An arginine on one of the target's helices was the most distinctive residue of the site, met by both acidic and hydrophobic binder side chains. The target was an AMP-dependent synthetase/ligase domain-containing protein from hard ticks (Ixodidae), possibly a single domain of it, and the binder was a 93-residue minibinder.

Target sequence: MGQVSGAEQLTRRELFSRIQRYAAGFQQHGVSAGDRVCVHLSNTIDNVAAMYGCIFAGACLVLAKTSLREGELRYQLEDSDSTHVLSDVQFAEKGLFTMGEAEGFVSAATFKNMNEAFFQEYPVGDPKNTLLAIIYTSGTTGLPKGVEFTHYGFVANHFTMK

Starting binder sequence: NDFDENLNEFLVFFAFILREVFRAEDEIEEGGDDSSEAVKEKFKFALKYVEPFVEALEELKEGDDDDGDNEELMEFLIEFAEDMEDFMRKYIN

Co-folded model of the target and the binder:
């Protein structure tokens, strides 16, 4: 049973269900396996569930720091070839999602009301060669550099750093 | 800041483990007798990473003395991971 945490309680089973519902919502709104989705969100329980929903939909996440300004975020979107953005901040891009309400955006927060039976699972066929995330660092040439991690490589990198 | 970036990286890392555990739980509920040993192997694999994940979350929590939203999320994630670990260990045994 999950612990009470502020205004929202979720059991383990309810969290899995919410992740699947987010994934179904993203899939119905054009997120396909292998798409790069830029995530620019603060860390709340619901935002984490939405982020996992993108992953379950088969997307590769492009992680953007919450402190990025519009120009910096636009650079990362272009450099990463992101097809979609999930953010609290409005941008003039097609296929943009927001966790709140904004004109011209799809509110992803409503996806937690989807029927999880609509989720179509795409298994990771080759975790050594399937991208999981792109993370930007300061480059030696001054421009941020996107570092690509596969499903297997991200696990191996974390284990080695410990 | 570095705390938020490090947390996101650990959450993304854990997504692979979550997917495997979730699939295995569905197999259990659907009555997959033939898959019982396969589920145990998936849980043994997942258990190798859950304890380091919890330790990493606790270290991030200690490094951030901020109150409010981060503490609630961290408590939720730690308790969620511990509940998942307990479930898997009971199933294997």
């Amino acid at each position: 049973m999950g612990q009470v945490s502020g205004a929202e309680q979720l059991t383990r089973r309810e969290l899995f269900s919410r992740i699947q519902r987010y994934a179904a919502g993203f899939q119905q709104h054009g997120v396909s396996a292998g798409d790069r989705v830029c995530v620019h969100l603060s860390n709340t329980i619901d935002n984490v569930a939405a982020m996992y929903g993108c992953i379950f939909a088969g997307a590769c996440l492009v992680l953007a720091k919450t402190s990025l300004r519009e120009g910096e975020l636009r650079y990362q979107l272009e450099d990463s070839d992101s097809t979609h953005v999930l953010s609290d901040v409005q941008f003039a891009e097609k296929g943009l999602f927001t966790m709140g309400e904004a004109e011209g955006f799809v509110s992803a927060a409503t996806f937690k009301n989807m029927n999880e039976a609509f989720f179509q699972e795409y298994p990771v066929g080759d975790p050594k060669n399937t991208l999981l995330a792109i993370i930007y660092t300061s480059g030696t040439t001054g421009l941020p550099k996107g570092v690509e991690f596969t499903h297997y490589g991200f696990v191996a990198n974390h284990f080695t750093m410990k | 800041n570095d705390f938020d970036e490090n947390l996101n990286e650990f959450l993304v890392f854990f997504a692979f483990i979550l997917r495997e555990v979730f699939r295995a739980e569905d197999e259990i509920e659907e009555g997959g007798d033939d898959s019982s040993e396969a589920v145990k192997e998936k849980f043994k694999f997942a258990l190798k990473y859950v304890e380091p994940f919890v330790e990493a979350l606790e270290e991030l929590k200690e490094g951030d003395d901020d109150d409010g939203d981060n503490e609630e999320l961290m408590e939720f994630l730690i308790e969620f991971a511990e509940d998942m670990e307990d479930f898997m260990r009971k199933y294997i045994n």

All structures and binding changes were computed, and none was checked by measurement.

That arginine, target R12, formed salt bridges with binder E25 and D83. The binder's first helix lay along a largely hydrophobic surface that included target F16, V48, Y52 and F154, while its third helix covered target L10, L15 and I45. Each variant was compared with the parent sequence, meaning the best design up to that point.

E55S changed a second-helix glutamate that had no lasting contact with the target. All told, the variant was predicted to bind about as strongly as the parent sequence. The serine made no contact either, which probably explained the indifference.

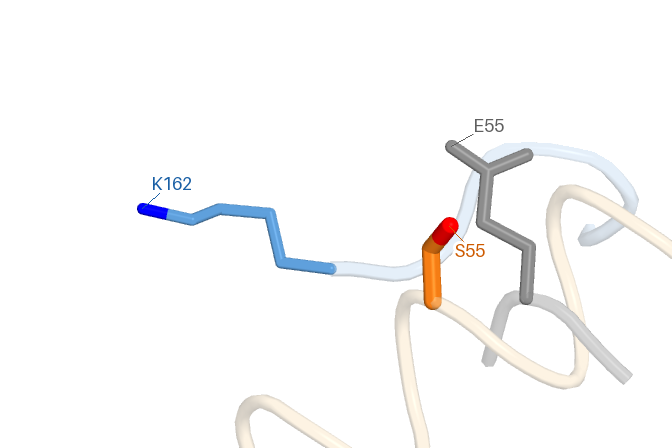
E55S near target K162, with the old side chain gray, the new one orange and target residues blue, as in all close-ups. Dashes in these pictures mark polar contacts in a single prediction; only those that persist from model to model count as bonds in the text.

E29K reversed a charge on the first helix, where the glutamate had no stable partner on the target. With E29K in the sequence, computed affinity was essentially unchanged. The lysine also stayed free, so charge seemed to matter little here.

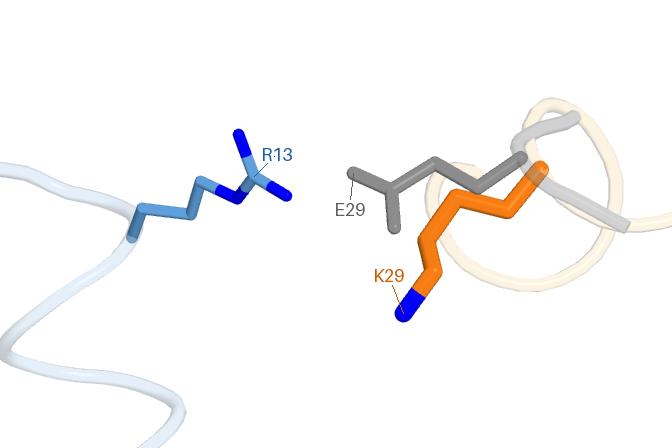
E29K beside target R13.

L7F+V12R+F87H replaced residues that touched target N43 (from L7), L63, L132 and F154 (from V12), and R12 (from F87). According to the prediction, the variant bound worse than the parent sequence. No reliable pose emerged. Pushing a long, charged arginine into the valine's hydrophobic patch was a plausible cause, though it was not tested alone.

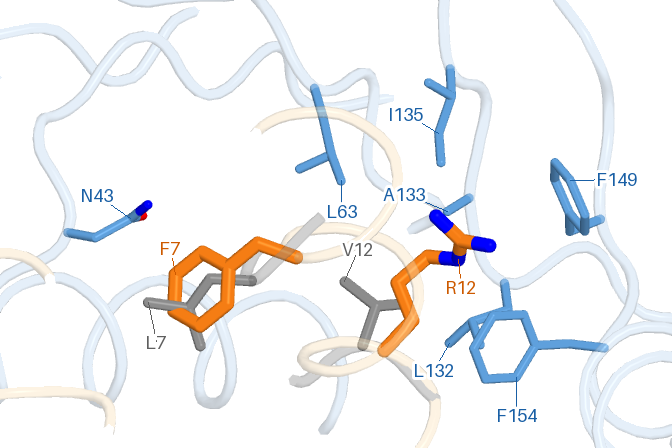
V12R and L7F among target residues including N43, L63, L132 and F154.

In L73M+E79I+M84F, the leucine had rested against target N43, T44, I45 and V48, the glutamate had been free, and the methionine had touched target R12. When these edits were applied, modelled binding fell sharply. The complex could not be placed with confidence. Reshaping two contact residues may have spoiled the third helix's fit.

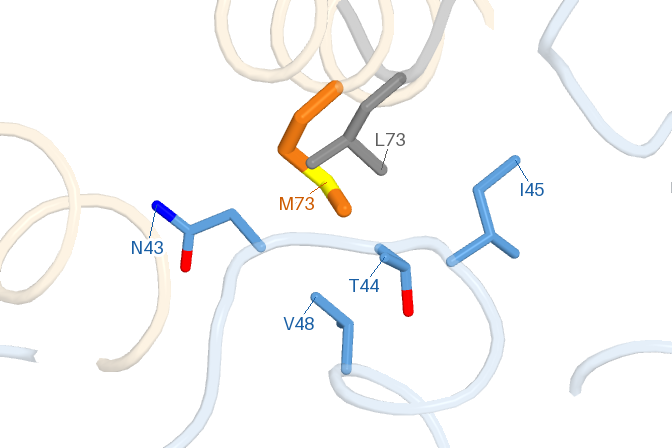
L73M with target N43, T44, I45 and V48.

F10R replaced a phenylalanine that lay against target H158. Overall, the variant was predicted to bind more strongly. The arginine only grazed H158, but hydrogen bonds appeared from binder E5 to target S138 and from binder N70 to target N43. The benefit may have been indirect, since the arginine's own contacts did not explain it. F10R was carried forward in the parent sequence.

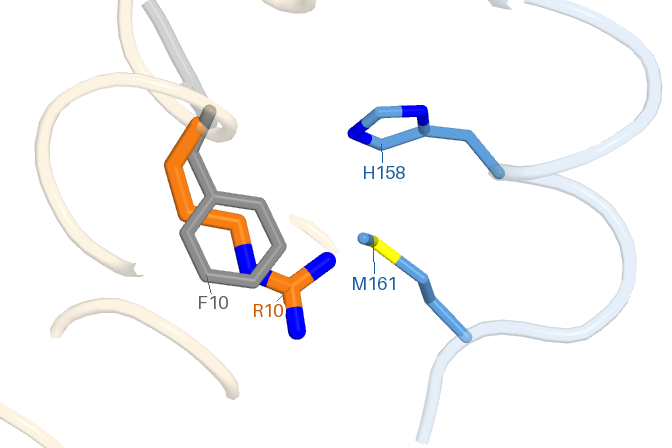
F10R near target H158 and M161.

F14L removed an aromatic ring that leaned on target Y52. Once the edit was in, predicted affinity was lower. The leucine hardly reached Y52, and binder N70 lost its hydrogen bond to target N43. A smaller, branched side chain probably could not match the ring's flat contact surface.

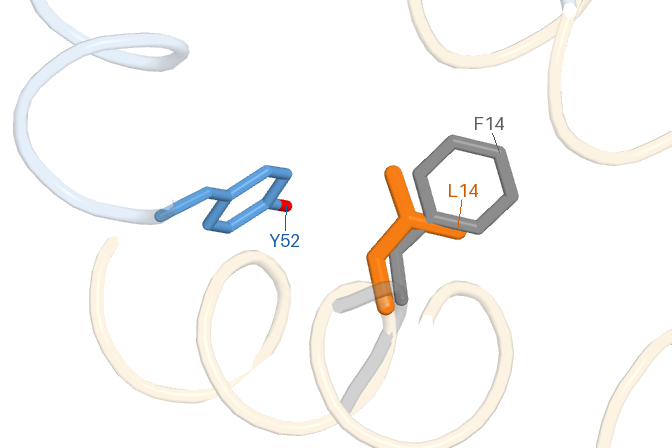
F14L beside target Y52.

E29P+D69G+E72D changed three acids that only brushed the target, at R13, at N43 and T44, and at G6 and A7, respectively. The prediction put this variant far below the parent sequence. The proline and glycine made no lasting contact, and the aspartate skimmed target V4. So little lost contact hardly explained the drop, but proline and glycine can both destabilize helices and may have done so here.

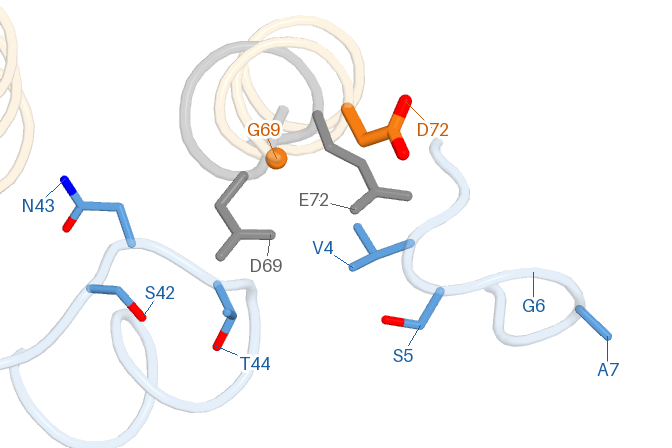
E72D and D69G near target V4 to A7 and S42 to T44.

F14W put a larger ring in place of the phenylalanine against target Y52. With it applied, modelled binding dropped steeply. The tryptophan scarcely met Y52, and contacts from binder E5 to target S138 and binder V21 to target F16 disappeared. Taken with F14L, this suggested that the position needed phenylalanine's particular size and shape.

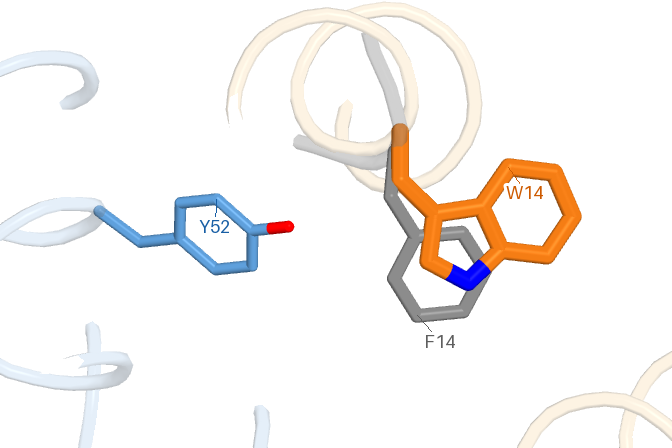
F14W beside target Y52.

E5Q+F14L+E72F altered the glutamate hydrogen-bonded to target S138, the ring on target Y52, and the glutamate skimming target G6 and A7. Altogether, the variant was expected to bind much more weakly. The pose shifted: binder Q5 hydrogen-bonded to target K65 and the Y136 backbone, binder F72 settled on target A7 and I45, and binder L14 hardly reached Y52. F14L had been unfavorable alone and probably contributed, and the new contacts evidently did not compensate.

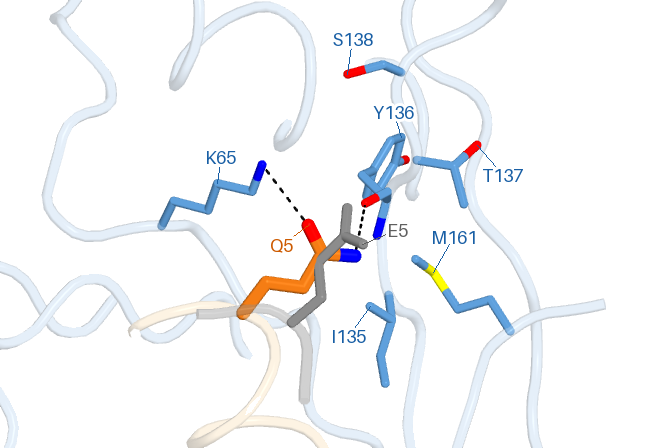
E5Q with target K65, I135 to S138, and M161.

A15T+L18Y+R19I+L73H changed four contact residues. Binder A15 had touched target Y52, L18 had touched target F16 and Y52, R19 had held target F56 and the I55 backbone, and L73 had covered target N43, I45 and V48. With these edits, computed affinity was far lower. No dependable pose was found. Bulkier or more polar groups on close-fitting hydrophobic surfaces were a likely problem, but no single edit could be blamed.

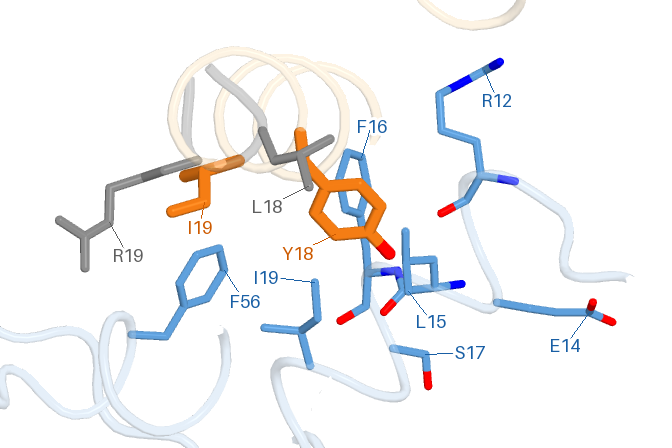
L18Y and R19I laid onto the parent sequence's pose, near target residues including L15, F16, I19 and F56.

E72Q neutralized the glutamate at the fringe of target G6 and A7. By the prediction, the variant bound much like the parent sequence, which was kept. The glutamine had no steady partner. Binder E5 lost its hydrogen bonds to target S138 while binder D2 gained a salt bridge with target K65, suggesting that these peripheral contacts were exchangeable.

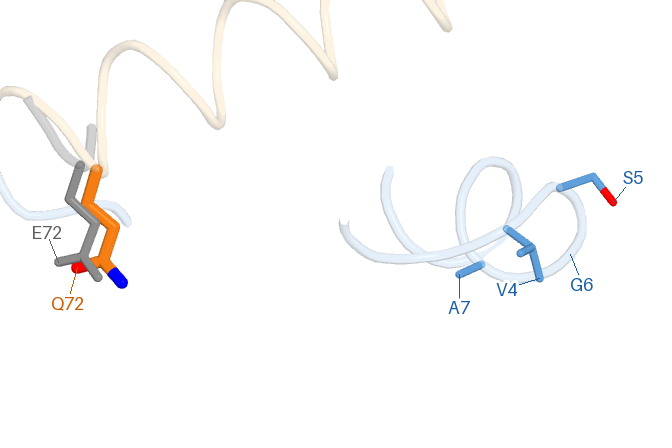
E72Q near target V4, S5, G6 and A7.

N8Q+L11I+E72Q combined that edit with changes to an asparagine touching target L63 and a leucine touching target V48, M51 and Y52. When all three were applied, predicted binding went up. The longer Q8 hydrogen-bonded to target N43 and the L41 backbone and touched target M51. Binder I11 sat against target V48 and Y52, keeping the backbone hydrogen bond to Y52. Since E72Q alone had been neutral, the gain probably came from the glutamine's reach, the isoleucine's fit, or both. All three edits entered the parent sequence.

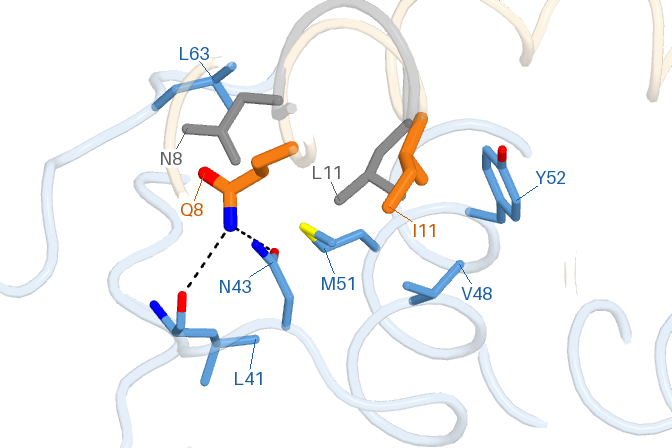
L11I and N8Q with target L41, N43, V48, M51, Y52 and L63.

I11M exchanged the isoleucine on target V48 and Y52 for an unbranched side chain. On balance, the variant was predicted to bind more weakly. The methionine lay against target V48 and M51, keeping the backbone bond to Y52 but not the packing, and binder D4 lost its backbone bond to target N43. A compact, branched residue apparently seated the helix better.

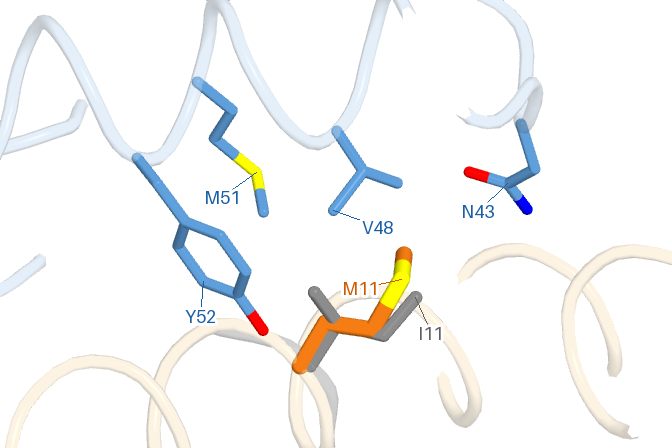
I11M with target N43, V48, M51 and Y52.

R10F+I11V+F14L+F22R replaced residues touching target H158 (from R10), V48 and Y52 (from I11), F159 (from F14), and F16, Q20 and F56 (from F22). With this set in the sequence, modelled affinity was lower. Binder F10 found no partner, V11 kept the isoleucine's contacts, and L14 only grazed target Y52. Binder R22 hydrogen-bonded to target Q20 and formed a salt bridge with target E121, but binder R19 lost its own bridge to E121. The set also undid F10R and repeated F14L, either of which could have explained the decline.

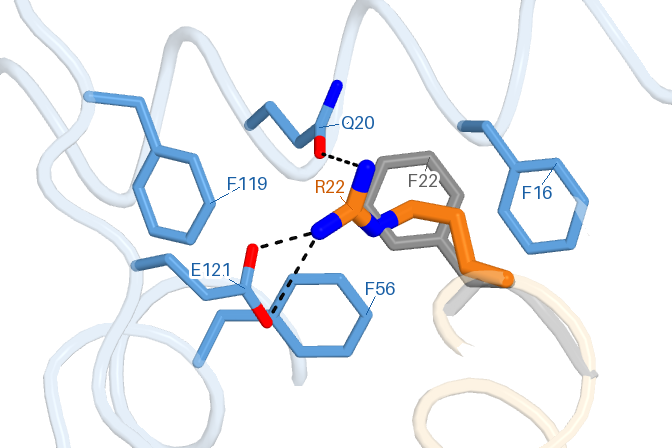
F22R with target F16, Q20, F56, F119 and E121.

E25K reversed the charge of a glutamate that paired with target R12 and touched target F16. According to the prediction, the variant bound worse than the parent sequence. The lysine held neither contact. It could not replace the salt bridge and was probably repelled by the arginine.

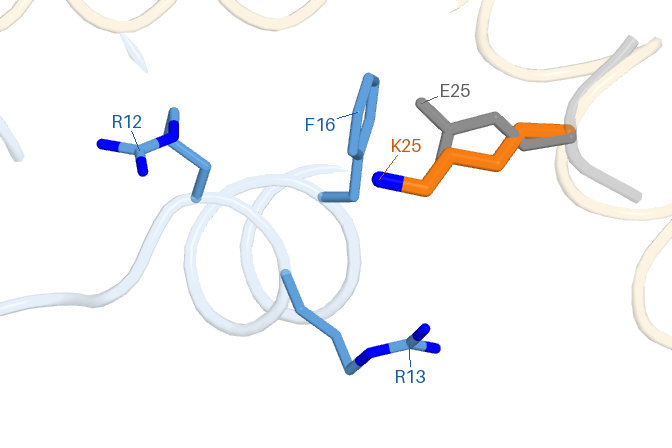
E25K near target R12, R13 and F16.

F14Q+E59K+L73E changed the ring on target F159, a free glutamate, and the leucine over target N43, T44, I45 and V48. Applying these edits sent computed binding far down. The variant had no trustworthy pose. Two hydrophobic contacts had turned polar, and burying a charge against target I45 and V48 would likely have been costly.

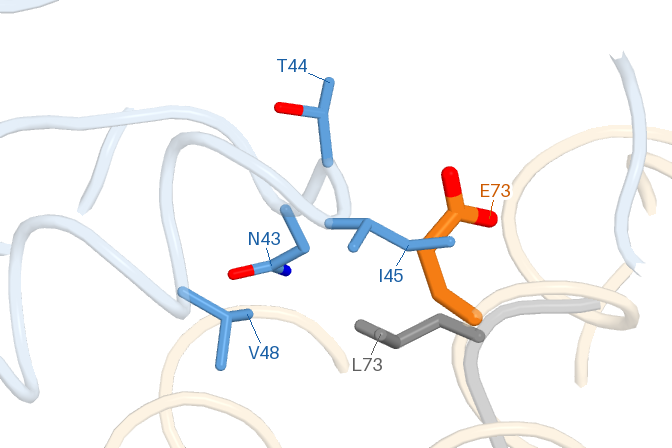
L73E with target N43, T44, I45 and V48.

In D4E+A15P+K40R+F80Q, the aspartate had made a backbone hydrogen bond to target N43, the alanine had touched target Y52 and I55, the lysine had been free, and the phenylalanine had covered target R12, L15 and F16. All told, the variant was predicted to bind more strongly.

The pose shifted, and binder E4 added hydrogen bonds to target T66 and the N43 backbone. Binder P15 nestled against target Y52 and F56, while R40 stayed free. Binder Q80 hydrogen-bonded to the backbone of target L10 and R12 while still lying against R12 and L15. The added hydrogen bonds and the proline's compact ring were plausible contributors, though none was isolated. This variant became the parent sequence.

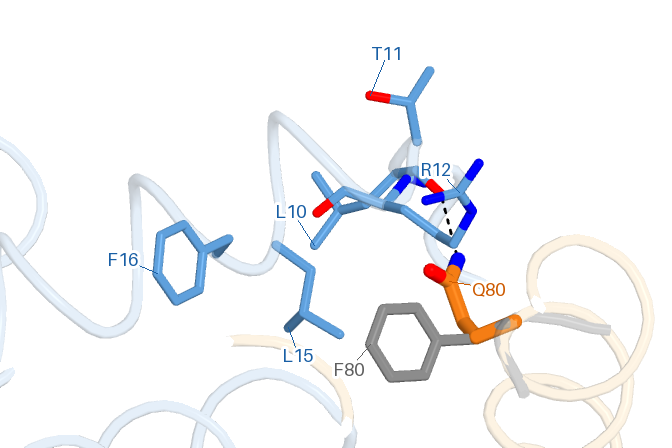
F80Q with target L10, T11, R12, L15 and F16.

F13Q+R19L+R23F+D69N replaced the ring on target V155 and F159, both arginines paired with target E121 (R19 also touched target F16 and F56), and an aspartate against target T44. Once these edits were in, expected affinity was much lower. No convincing pose was obtained. Losing an aromatic contact together with both salt bridges to E121 probably left the first helix poorly anchored.

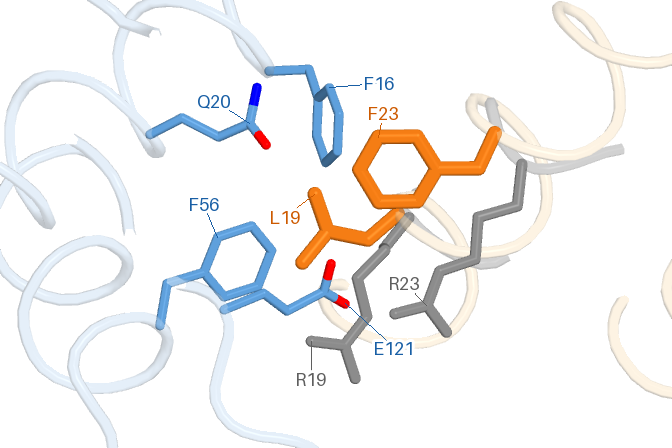
R19L and R23F laid onto the parent sequence's pose, with target F16, Q20, F56 and E121.

The best design overall carried D4E+N8Q+F10R+L11I+A15P+K40R+E72Q+F80Q. It was predicted to bind far better than the starting design, with a confidently modelled interface.

Final binder sequence: NDFEENLQERIVFFPFILREVFRAEDEIEEGGDDSSEAVREKFKFALKYVEPFVEALEELKEGDDDDGDNEQLMEFLIEQAEDMEDFMRKYIN

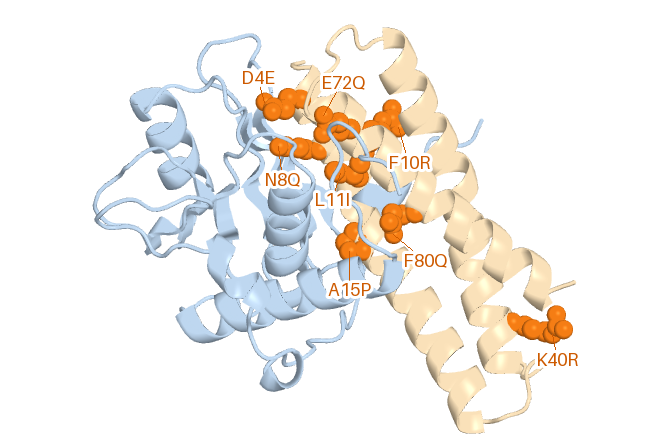
The final complex, with the target pale blue, the binder pale orange, and side chains that differ from the start as orange spheres.

The predictions favored a closely fitted hydrophobic core on the binder. Isoleucine at position 11 suited target V48, M51 and Y52 better than methionine did, and phenylalanine at 14, beside target Y52, outperformed leucine and tryptophan. Binder V12 and F13 covered target L132, F154, V155 and F159, while L73 covered target I45 and V48. Every variant replacing one of those three lost its pose, though always alongside other edits.

Around that core, the predictions favored complementary charges and polar side chains long enough to reach the target's backbone. That meant an acid at binder 25 facing target R12 and arginines at 19 and 23 facing target E121, with arginine also preferred to phenylalanine at 10. Binder E4 and Q8 near target N43, P15 against target Y52 and F56, and Q80 by target L10 and R12 were favored only as parts of combinations. Positions 29, 55 and 72 tolerated the single polar swaps tried.

The predictions argued against a positive charge at 25 and, less directly, against charged or polar groups in the hydrophobic core. Proline depended on context, appearing in a much weaker modelled variant at 29 and in the best design at 15, where its ring had target aromatics to rest on.